# Editing a minibinder against a DUF2190 domain-containing protein

The target is a DUF2190 domain-containing protein from Actinomycetes.

Target sequence: MFRNIVGVENGRQIVVMDSMSQIERSDRDRIVVAASNGGQESGRMAIGTGCALAVLNDAGIGKDNAGIIGIVRMGDAGLAGVAVSHDSAEISNGMDMWHNGTVSYVNEPAASAGIRVGDNVRTCVSAFAVCFPVGPMSASESSS

Starting binder: MTLKEVFEDFFEEFIEDYDEDDVKRVTKYDLFDLLIGFALKNGYKEIAEELIYSQREFYDYLDDYSDSYEDIYDEFEEFLDEFEERR

Co-folded model of the target and the binder:
């Protein structure tokens, strides 16, 4: 299964993985793009790791919002999460998510970063990284 | 198609894409996602919905690994039986 850091934007690393099961402790504060359904277990892994943003697959959403319920719960914990449409990218193919995914669901913390339904994943990641950069000086504006 | 028929077609594709060394690194969580992805790709949306919905009732199995193709097949058959009973 594929896993790789594909970039860094405003100090924030972006890791792409075929499955959310590949998430590691080192992914804390990273943007995670994982080609897994956004259900309860994926949400649990994101919250437990403390990634900055998780991008998952809505898996058709389904009964009782099963394909996105983990992203809803991430939002309740203050963790930014989005799903891409299952029509736009295949589950288990992280690079397809990265290249072709189109956002279909956005939780409240992700919405606060300016992410919107219809964004491609690249736009989503860039908006988040601009809003929440990483570095010694990134948490504050210059004095005024 | 039935869930078992969808699984049989999925398994034929799975063994073409994953060799026996790959199998040892694949959890039940991964297999669940692969099966869900297969169902969606082939238009079996109701099957995919049922798999996702019921996945949360089988969380105790999701961290388990398998040693061989035969183990995957047998374990999924058992899983599908439990899935049917929990509906």
């Amino acid at each position: 299964m594929f896993r790789n850091i594909v970039g860094v934007e405003n100090g924030r690393q972006i890791v792409v993985m075929d499955s959310m099961s590949q998430i590691e402790r080192s992914d804390r504060d990273r943007i995670v793009v994982a080609a897994s359904n956004g259900g309860q277990e994926s949400g649990r892994m994101a919250i437990g790791t403390g990634c900055a943003l998780a991008v998952l697959n809505d898996a058709g959403i389904g009964k009782d919002n099963a394909g996105i319920i983990g992203i809803v719960r991430m939002g309740d914990a203050g963790l930014a999460g989005v799903a891409v449409s299952h029509d736009s990218a295949e589950i288990s193919n992280g690079m397809d998510m990265w290249h072709n995914g189109t956002v279909s669901y956005v939780n409240e913390p992700a919405a606060s970063a300016g992410i919107r339904v219809g964004d491609n994943v690249r736009t989503c990641v860039s908006a988040f990284a601009v809003c929440f950069p990483v570095g010694p000086m990134s948490a504050s504006e210059s004095s005024s | 198609m039935t869930l078992k028929e969808v699984f049989e077609d999925f398994f034929e594709e799975f063994i073409e894409d994953y060799d026996e060394d790959d199998v040892k690194r694949v959890t039940k969580y991964d297999l669940f996602d692969l099966l869900i992805g297969f169902a969606l790709k082939n238009g079996y949306k109701e099957i995919a919905e049922e798999l996702i919905y019921s996945q949360r009732e089988f969380y105790d199995y999701l961290d388990d690994y398998s040693d061989s193709y035969e183990d995957i097949y047998d374990e999924f058959e058992e899983f599908l039986d439990e899935f049917e009973e929990r509906r």

All structures and binding outcomes here are computed predictions, and none has been tested by experiment.

## 1. Leucine in place of Asp33

Asp33, in the binder's third helix, hydrogen-bonds to target Ser36 and Asn37, including the Asn37 backbone, and rests against target Ile91. With leucine there, the variant is predicted to bind far worse than the starting design, which remains the incumbent. No reliable bound arrangement emerges. Leucine is similar in size, but its side chain cannot hydrogen-bond, so it probably removes a polar anchor.

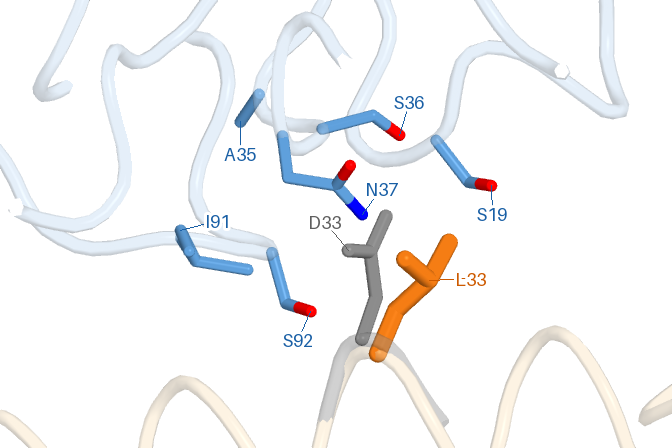
Leucine (orange) in place of Asp33 (gray), overlaid on the earlier design's pose, with target residues including Ser36, Asn37 and Ile91 in blue. Throughout, dashed lines are the polar contacts of just the one model drawn; some don't hold up in repeat predictions, and the text doesn't count them.

## 2. Asparagine in place of Tyr59

Tyr59, in the binder's fourth helix, lies against target Gln40 and Glu41. The asparagine variant comes out level in the prediction, and the incumbent stays. The smaller residue only grazes that pair, and binder Glu49 lets go of target Lys63. The aromatic ring appears to contribute little.

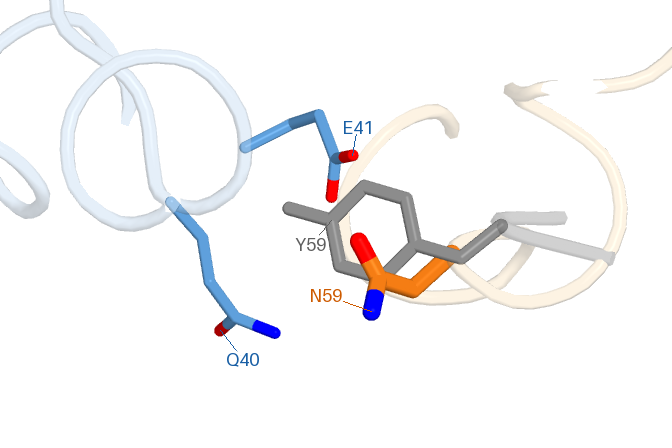
Asparagine in place of Tyr59, beside target Gln40 and Glu41.

## 3. Lysine in place of Gln55

From the fourth helix, binder Gln55 hydrogen-bonds to target Asn37. Lysine is predicted to destabilize the complex severely and is not kept. The variant cannot be placed on the target with confidence. Lysine's side chain is longer, positive and unable to accept hydrogen bonds, any of which may suit this site poorly.

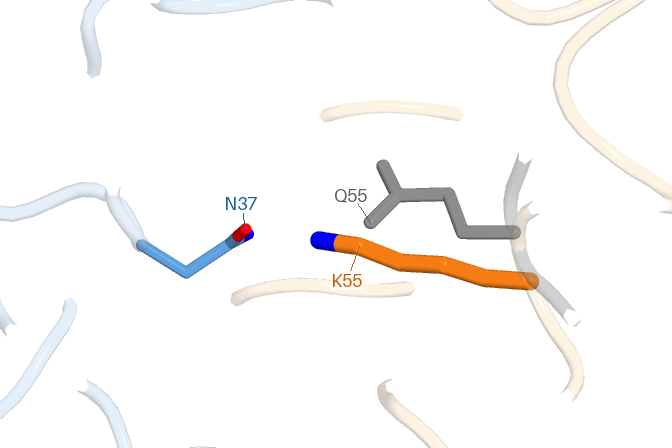
Lysine in place of Gln55, with target Asn37.

## 4. Tryptophan in place of Gly37

Binder Gly37, in the third helix, only brushes target Ile91. The tryptophan variant comes out behind in the prediction, so glycine stays. The ring contacts target Glu90 and Ile91. Elsewhere, binder Arg56 gains a hydrogen bond to target Gln40 but nears the like-charged target Arg73, and binder Glu49 loses its bond to the target Lys63 backbone. The added bulk may shift the binder at a net cost.

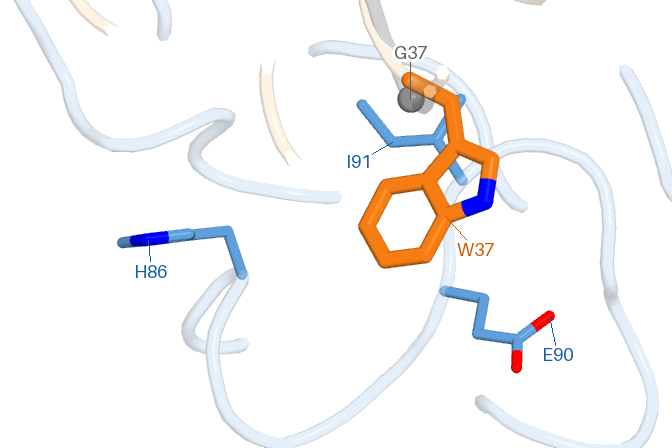
Tryptophan in place of Gly37, near target His86, Glu90 and Ile91.

## 5. Arginine in place of Asp30

Asp30, in the binder's third helix, touches target Met1 and hydrogen-bonds to target Ser19 and Ser21. This variant is expected to be a weaker binder and is set aside. Arginine contacts Met1 and Ser19 and forms a salt bridge with target Asp18, but the serine bonds vanish, as does the bond from binder Tyr29 to target Ser36. The new charge pair apparently cannot replace that network.

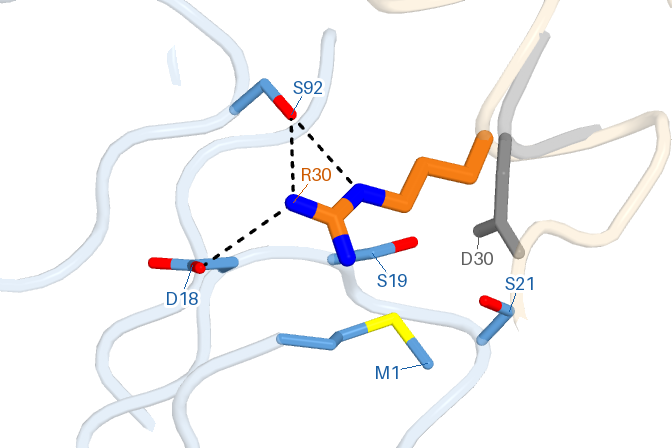
Arginine in place of Asp30, with target Met1, Asp18, Ser19 and Ser21.

## 6. Phenylalanine in place of Tyr59

This edit removes the hydroxyl from binder Tyr59, which leans on target Gln40 and Glu41. Predicted binding is essentially unchanged, and the incumbent holds. Phenylalanine makes no lasting contact with the target, again suggesting that the tyrosine's contacts are dispensable.

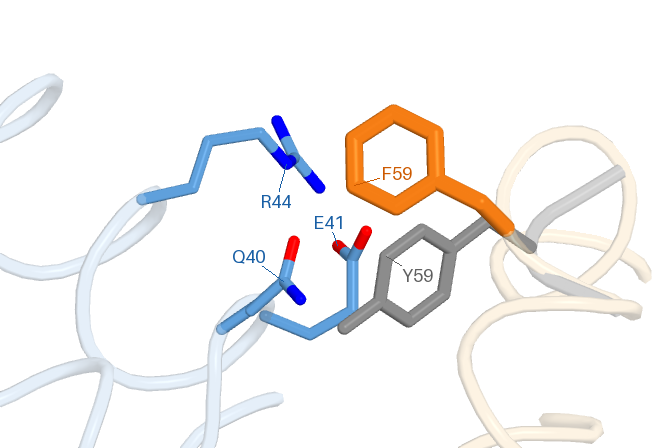
Phenylalanine in place of Tyr59, near target Gln40, Glu41 and Arg44.

## 7. Tyrosine in place of Ile52

Ile52, in the binder's fourth helix, fits against the target loop residues Ala59, Ala66 and Gly67. The tyrosine variant is predicted to bind worse and is dropped. The ring keeps those contacts, reaches target Asn37 and Gly62, and hydrogen-bonds to the Ala59 backbone. However, binder Tyr29 loses its packing with target Met20 and Ser21 and its bond to target Ser36. A large residue here may pry away another part of the interface.

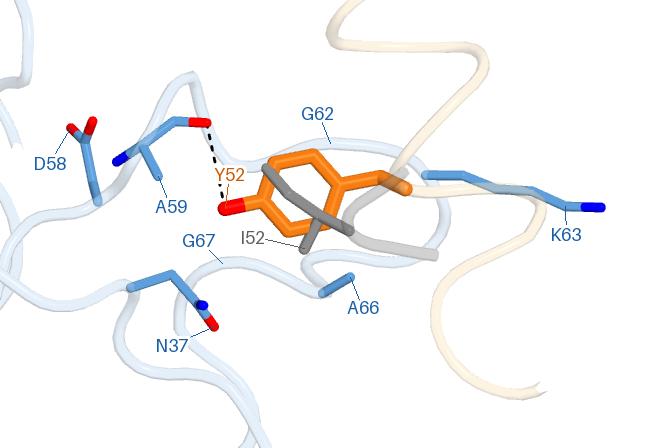
Tyrosine in place of Ile52, among target Asn37, Ala59, Gly62, Ala66 and Gly67.

## 8. Tyrosine in place of Asp33

An aromatic ring replaces the binder carboxylate that bonds to target Ser36 and Asn37. In the prediction, the variant falls far behind the incumbent and is discarded. As with leucine, no dependable complex forms in the model. Tyrosine's hydroxyl seems to be no substitute for a compact, charged hydrogen-bond acceptor.

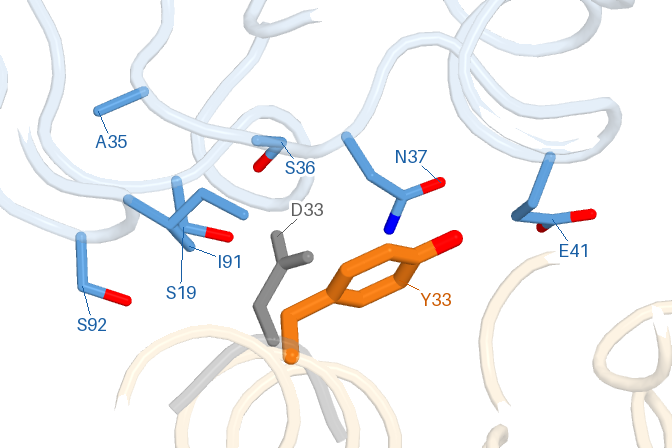
Tyrosine in place of Asp33, overlaid on the earlier design's pose, with target Ser36, Asn37 and Ile91.

## 9. Serine in place of Asp30

The edit shortens and neutralizes binder Asp30, the hydrogen-bond partner of target Ser19 and Ser21. Weaker binding is predicted, so aspartate stays. Serine retains only the contact with target Met1. Binder Thr27 picks up a bond to Ser21, but binder Tyr29 loses its contact with target Met20 and its bond to target Ser36. Both replacements suggest that the target serines favor a carboxylate.

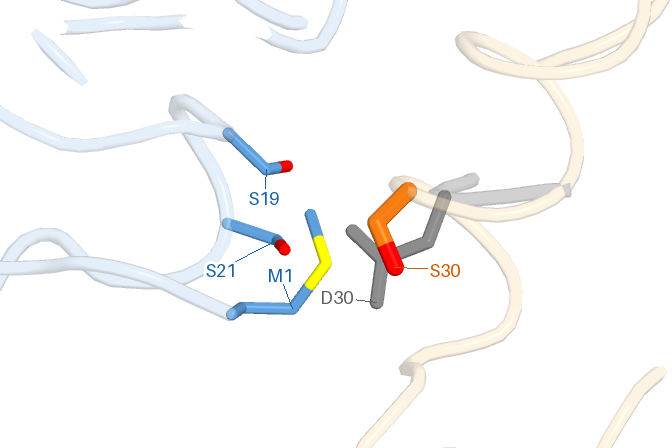
Serine in place of Asp30, with target Met1, Ser19 and Ser21.

## 10. Asparagine in place of Lys45

Lys45, in the binder's fourth helix, makes glancing contact with target His86. The prediction shows no real difference, and lysine is retained. Asparagine meets His86 just as lightly, as would be expected at the rim of an interface.

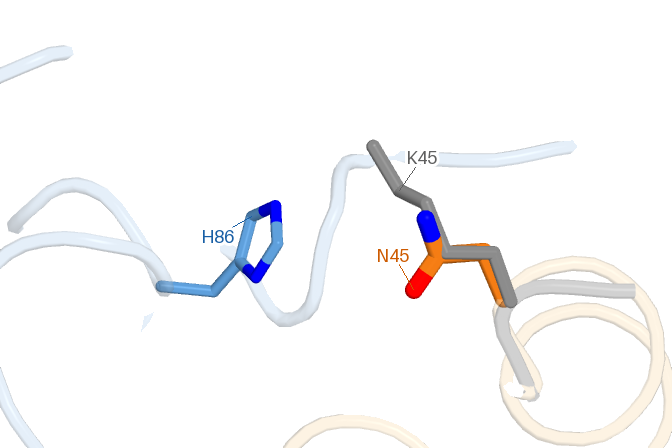
Asparagine in place of Lys45, beside target His86.

## 11. Phenylalanine in place of Tyr29

Tyr29, in the binder's third helix, nestles among target Met20, Ser21, Ser36, Glu41 and Met45, hydrogen-bonding to target Ser36 and Ser42. Phenylalanine is predicted to stabilize the complex, and this variant becomes the incumbent. The ring still contacts Met20, Ser36, Glu41 and Met45, without the hydrogen bonds. In this methionine-lined site, those bonds may not repay the cost of stripping water from a hydroxyl.

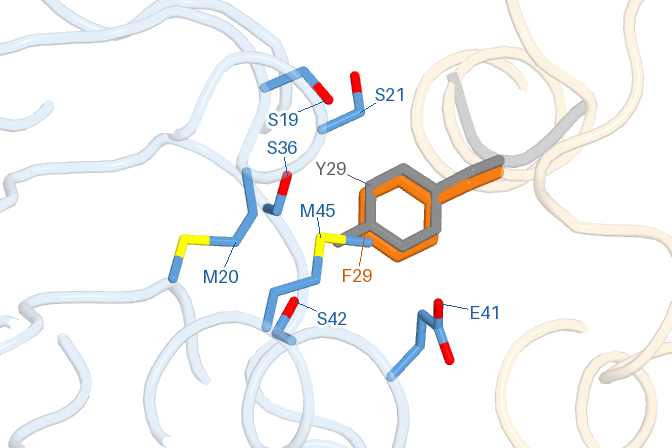
Phenylalanine in place of Tyr29, among target Met20, Ser36, Glu41, Ser42 and Met45.

## 12. Valine in place of Leu34

Binder Leu34, in the third helix, skims target Ser92. The variant is expected to be a weaker binder than the new incumbent, so leucine remains. Valine also skims Ser92, and binder Ile36 gains contact with target Ile91. These contacts do not explain the loss, though valine's lower preference for helices might.

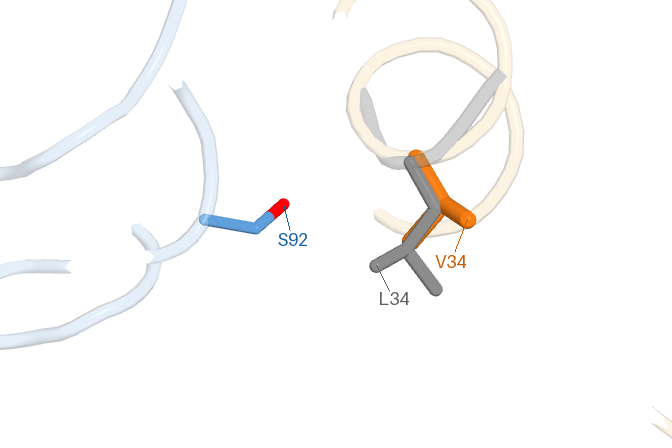
Valine in place of Leu34, near target Ser92.

## 13. Glutamate in place of Gln55

In the incumbent, binder Gln55 only lightly touches target Asn37. The glutamate variant comes out ahead in the prediction and takes over, carrying Phe29 with it. Glu55 lies against target Gly39 and Gln40 and hydrogen-bonds to the backbone of target Gln40 and Glu41. Backbone NH groups at the start of a helix favor negative charge, which could explain both this result and lysine's. Binder Asp63 also no longer sits near the like-charged Glu41.

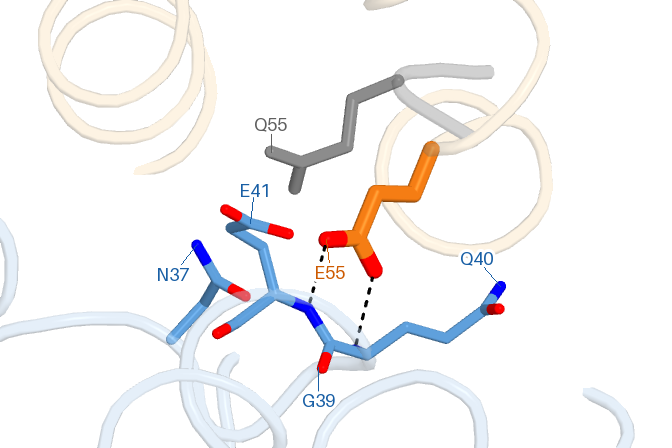
Glutamate in place of Gln55, with target Asn37, Gly39, Gln40 and Glu41.

## 14. Isoleucine in place of Val26

Val26 sits in a binder loop without sustained target contact. The variant ties with the incumbent in the prediction and is not adopted. Isoleucine also stays clear of the target, so its extra carbon likely has nothing to add.

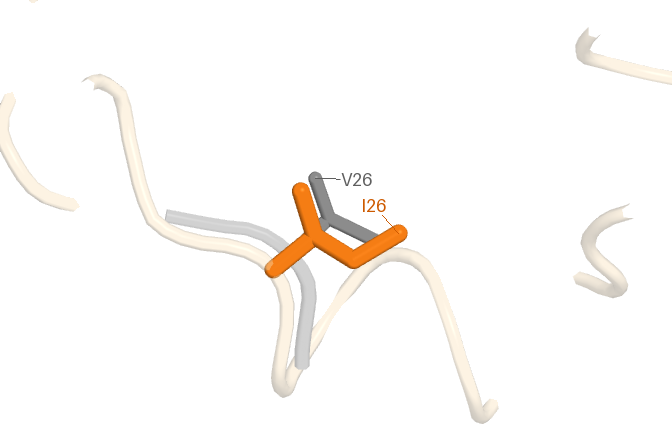
Isoleucine in place of Val26, with no target residue close enough to draw.

## 15. Aspartate in place of Glu78

Glu78, in the binder's fifth helix, lies away from the target. Predicted binding stays about the same, as does the incumbent's claim to the lead. Aspartate makes no lasting contact either, and it preserves the charge, so the target probably sees little difference.

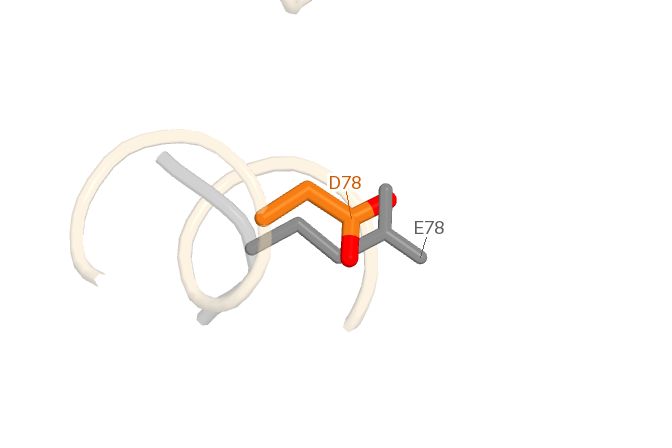
Aspartate in place of Glu78, with no target residue near enough to show.

## 16. Isoleucine in place of Thr27

The binder loop residue Thr27 just reaches target Ser21. The variant is predicted to bind much worse and is rejected. Isoleucine has no stable target contact; binder Phe29 gains contact with target Ser42, while binder Tyr53 loses a hydrogen bond to target Asp64. These shifts hardly explain so large a loss. Threonine may cap the start of the third helix, a role that needs its hydroxyl.

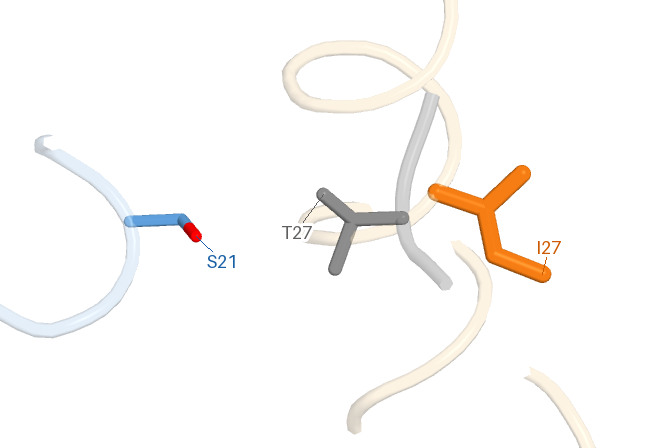
Isoleucine in place of Thr27, near target Ser21.

## 17. Asparagine in place of Phe32

Phe32, in the binder's third helix, has marginal contact with target Asn37. Asparagine is predicted to destabilize the complex, and the incumbent stands. The new residue does not engage the target, and binder Glu49 and Tyr53 lose their hydrogen bonds to target Lys63 and Asp64, respectively. The ring may brace the binder internally, keeping the fourth helix aligned.

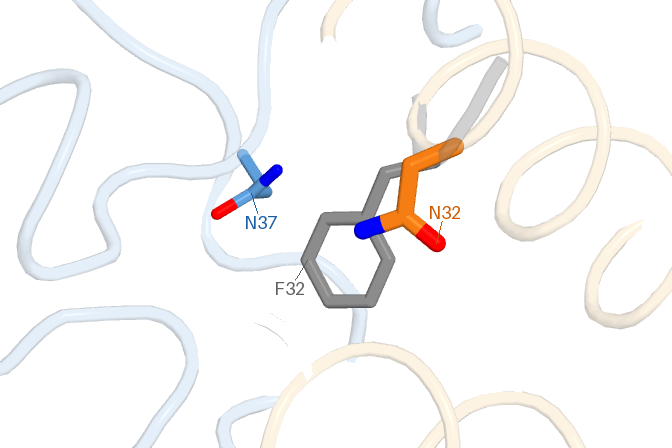
Asparagine in place of Phe32, near target Asn37.

## 18. Aspartate in place of Tyr53

Tyr53, in the binder's fourth helix, rests on target Lys63 and Asp64 and hydrogen-bonds to the latter. The prediction puts the variant behind, so tyrosine stays. Aspartate touches Lys63 and bonds to its backbone, but binder Glu49 loses its own bond there, and the Asp64 contact disappears. A short acid probably covers this loop less well and may repel Asp64.

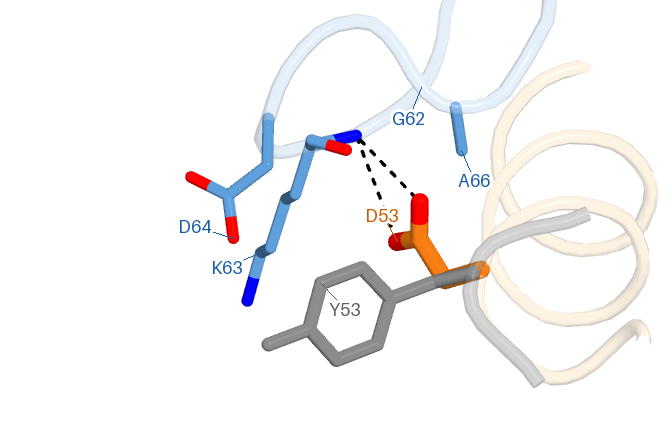
Aspartate in place of Tyr53, with target Gly62, Lys63, Asp64 and Ala66.

## 19. Methionine in place of Tyr59

Binder Tyr59 now leans only on target Glu41. The methionine variant is expected to be a stronger binder and becomes the incumbent. Met59 keeps that contact, and binder Glu55 gains packing against Glu41, although binder Asp33 and Ile52 lose touch with target Ile91 and Gly67, respectively. A flexible side chain may let Glu55 settle closer. Asparagine and phenylalanine made no difference here, but both were tried before Glu55 was present.

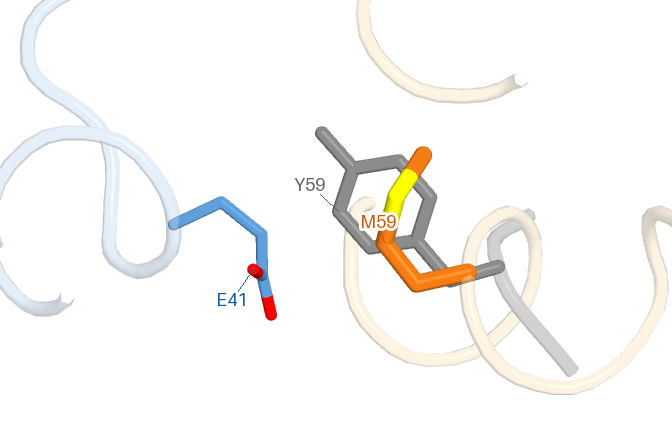
Methionine in place of Tyr59, beside target Glu41.

## The resulting design and what the predictions favor

The best design carries phenylalanine in place of Tyr29, glutamate in place of Gln55 and methionine in place of Tyr59. It is predicted to bind far better than the start, with a confidently modeled interface.

Final binder: MTLKEVFEDFFEEFIEDYDEDDVKRVTKFDLFDLLIGFALKNGYKEIAEELIYSEREFMDYLDDYSDSYEDIYDEFEEFLDEFEERR

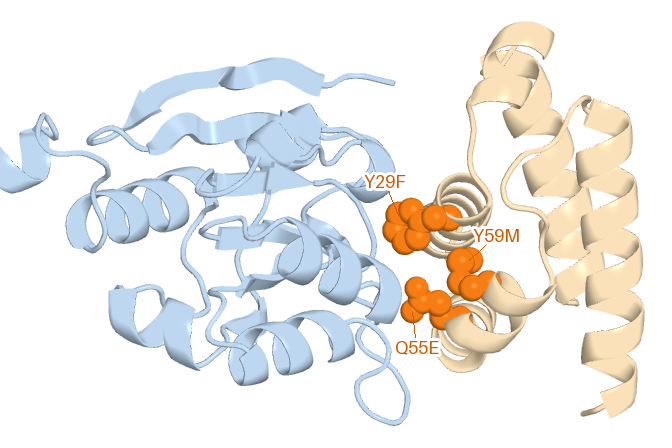
The whole final complex, with the target pale blue, the binder pale orange and the side chains that differ from the start as orange spheres.

On the binder's third helix, the predictions favor a nonpolar aromatic ring at position 29, against target Met20 and Met45. They favor aspartate at 30, for target Ser19 and Ser21, and especially at 33, for target Ser36 and Asn37. On the fourth helix, they favor glutamate at 55 facing the backbone of target Gln40 and Glu41, flexible methionine at 59, and compact isoleucine at 52 with tyrosine at 53 along the target loop around Asp64 and Ala66.

The predictions disfavor positive charge at binder positions 30 and 55, large rings at 33, 37 and 52, and a short acid at 53. They also favor keeping binder Thr27, Phe32 and Leu34, which scarcely meet the target but may support the binder's shape. Against this target, matching the local chemistry appears to matter more than adding contacts.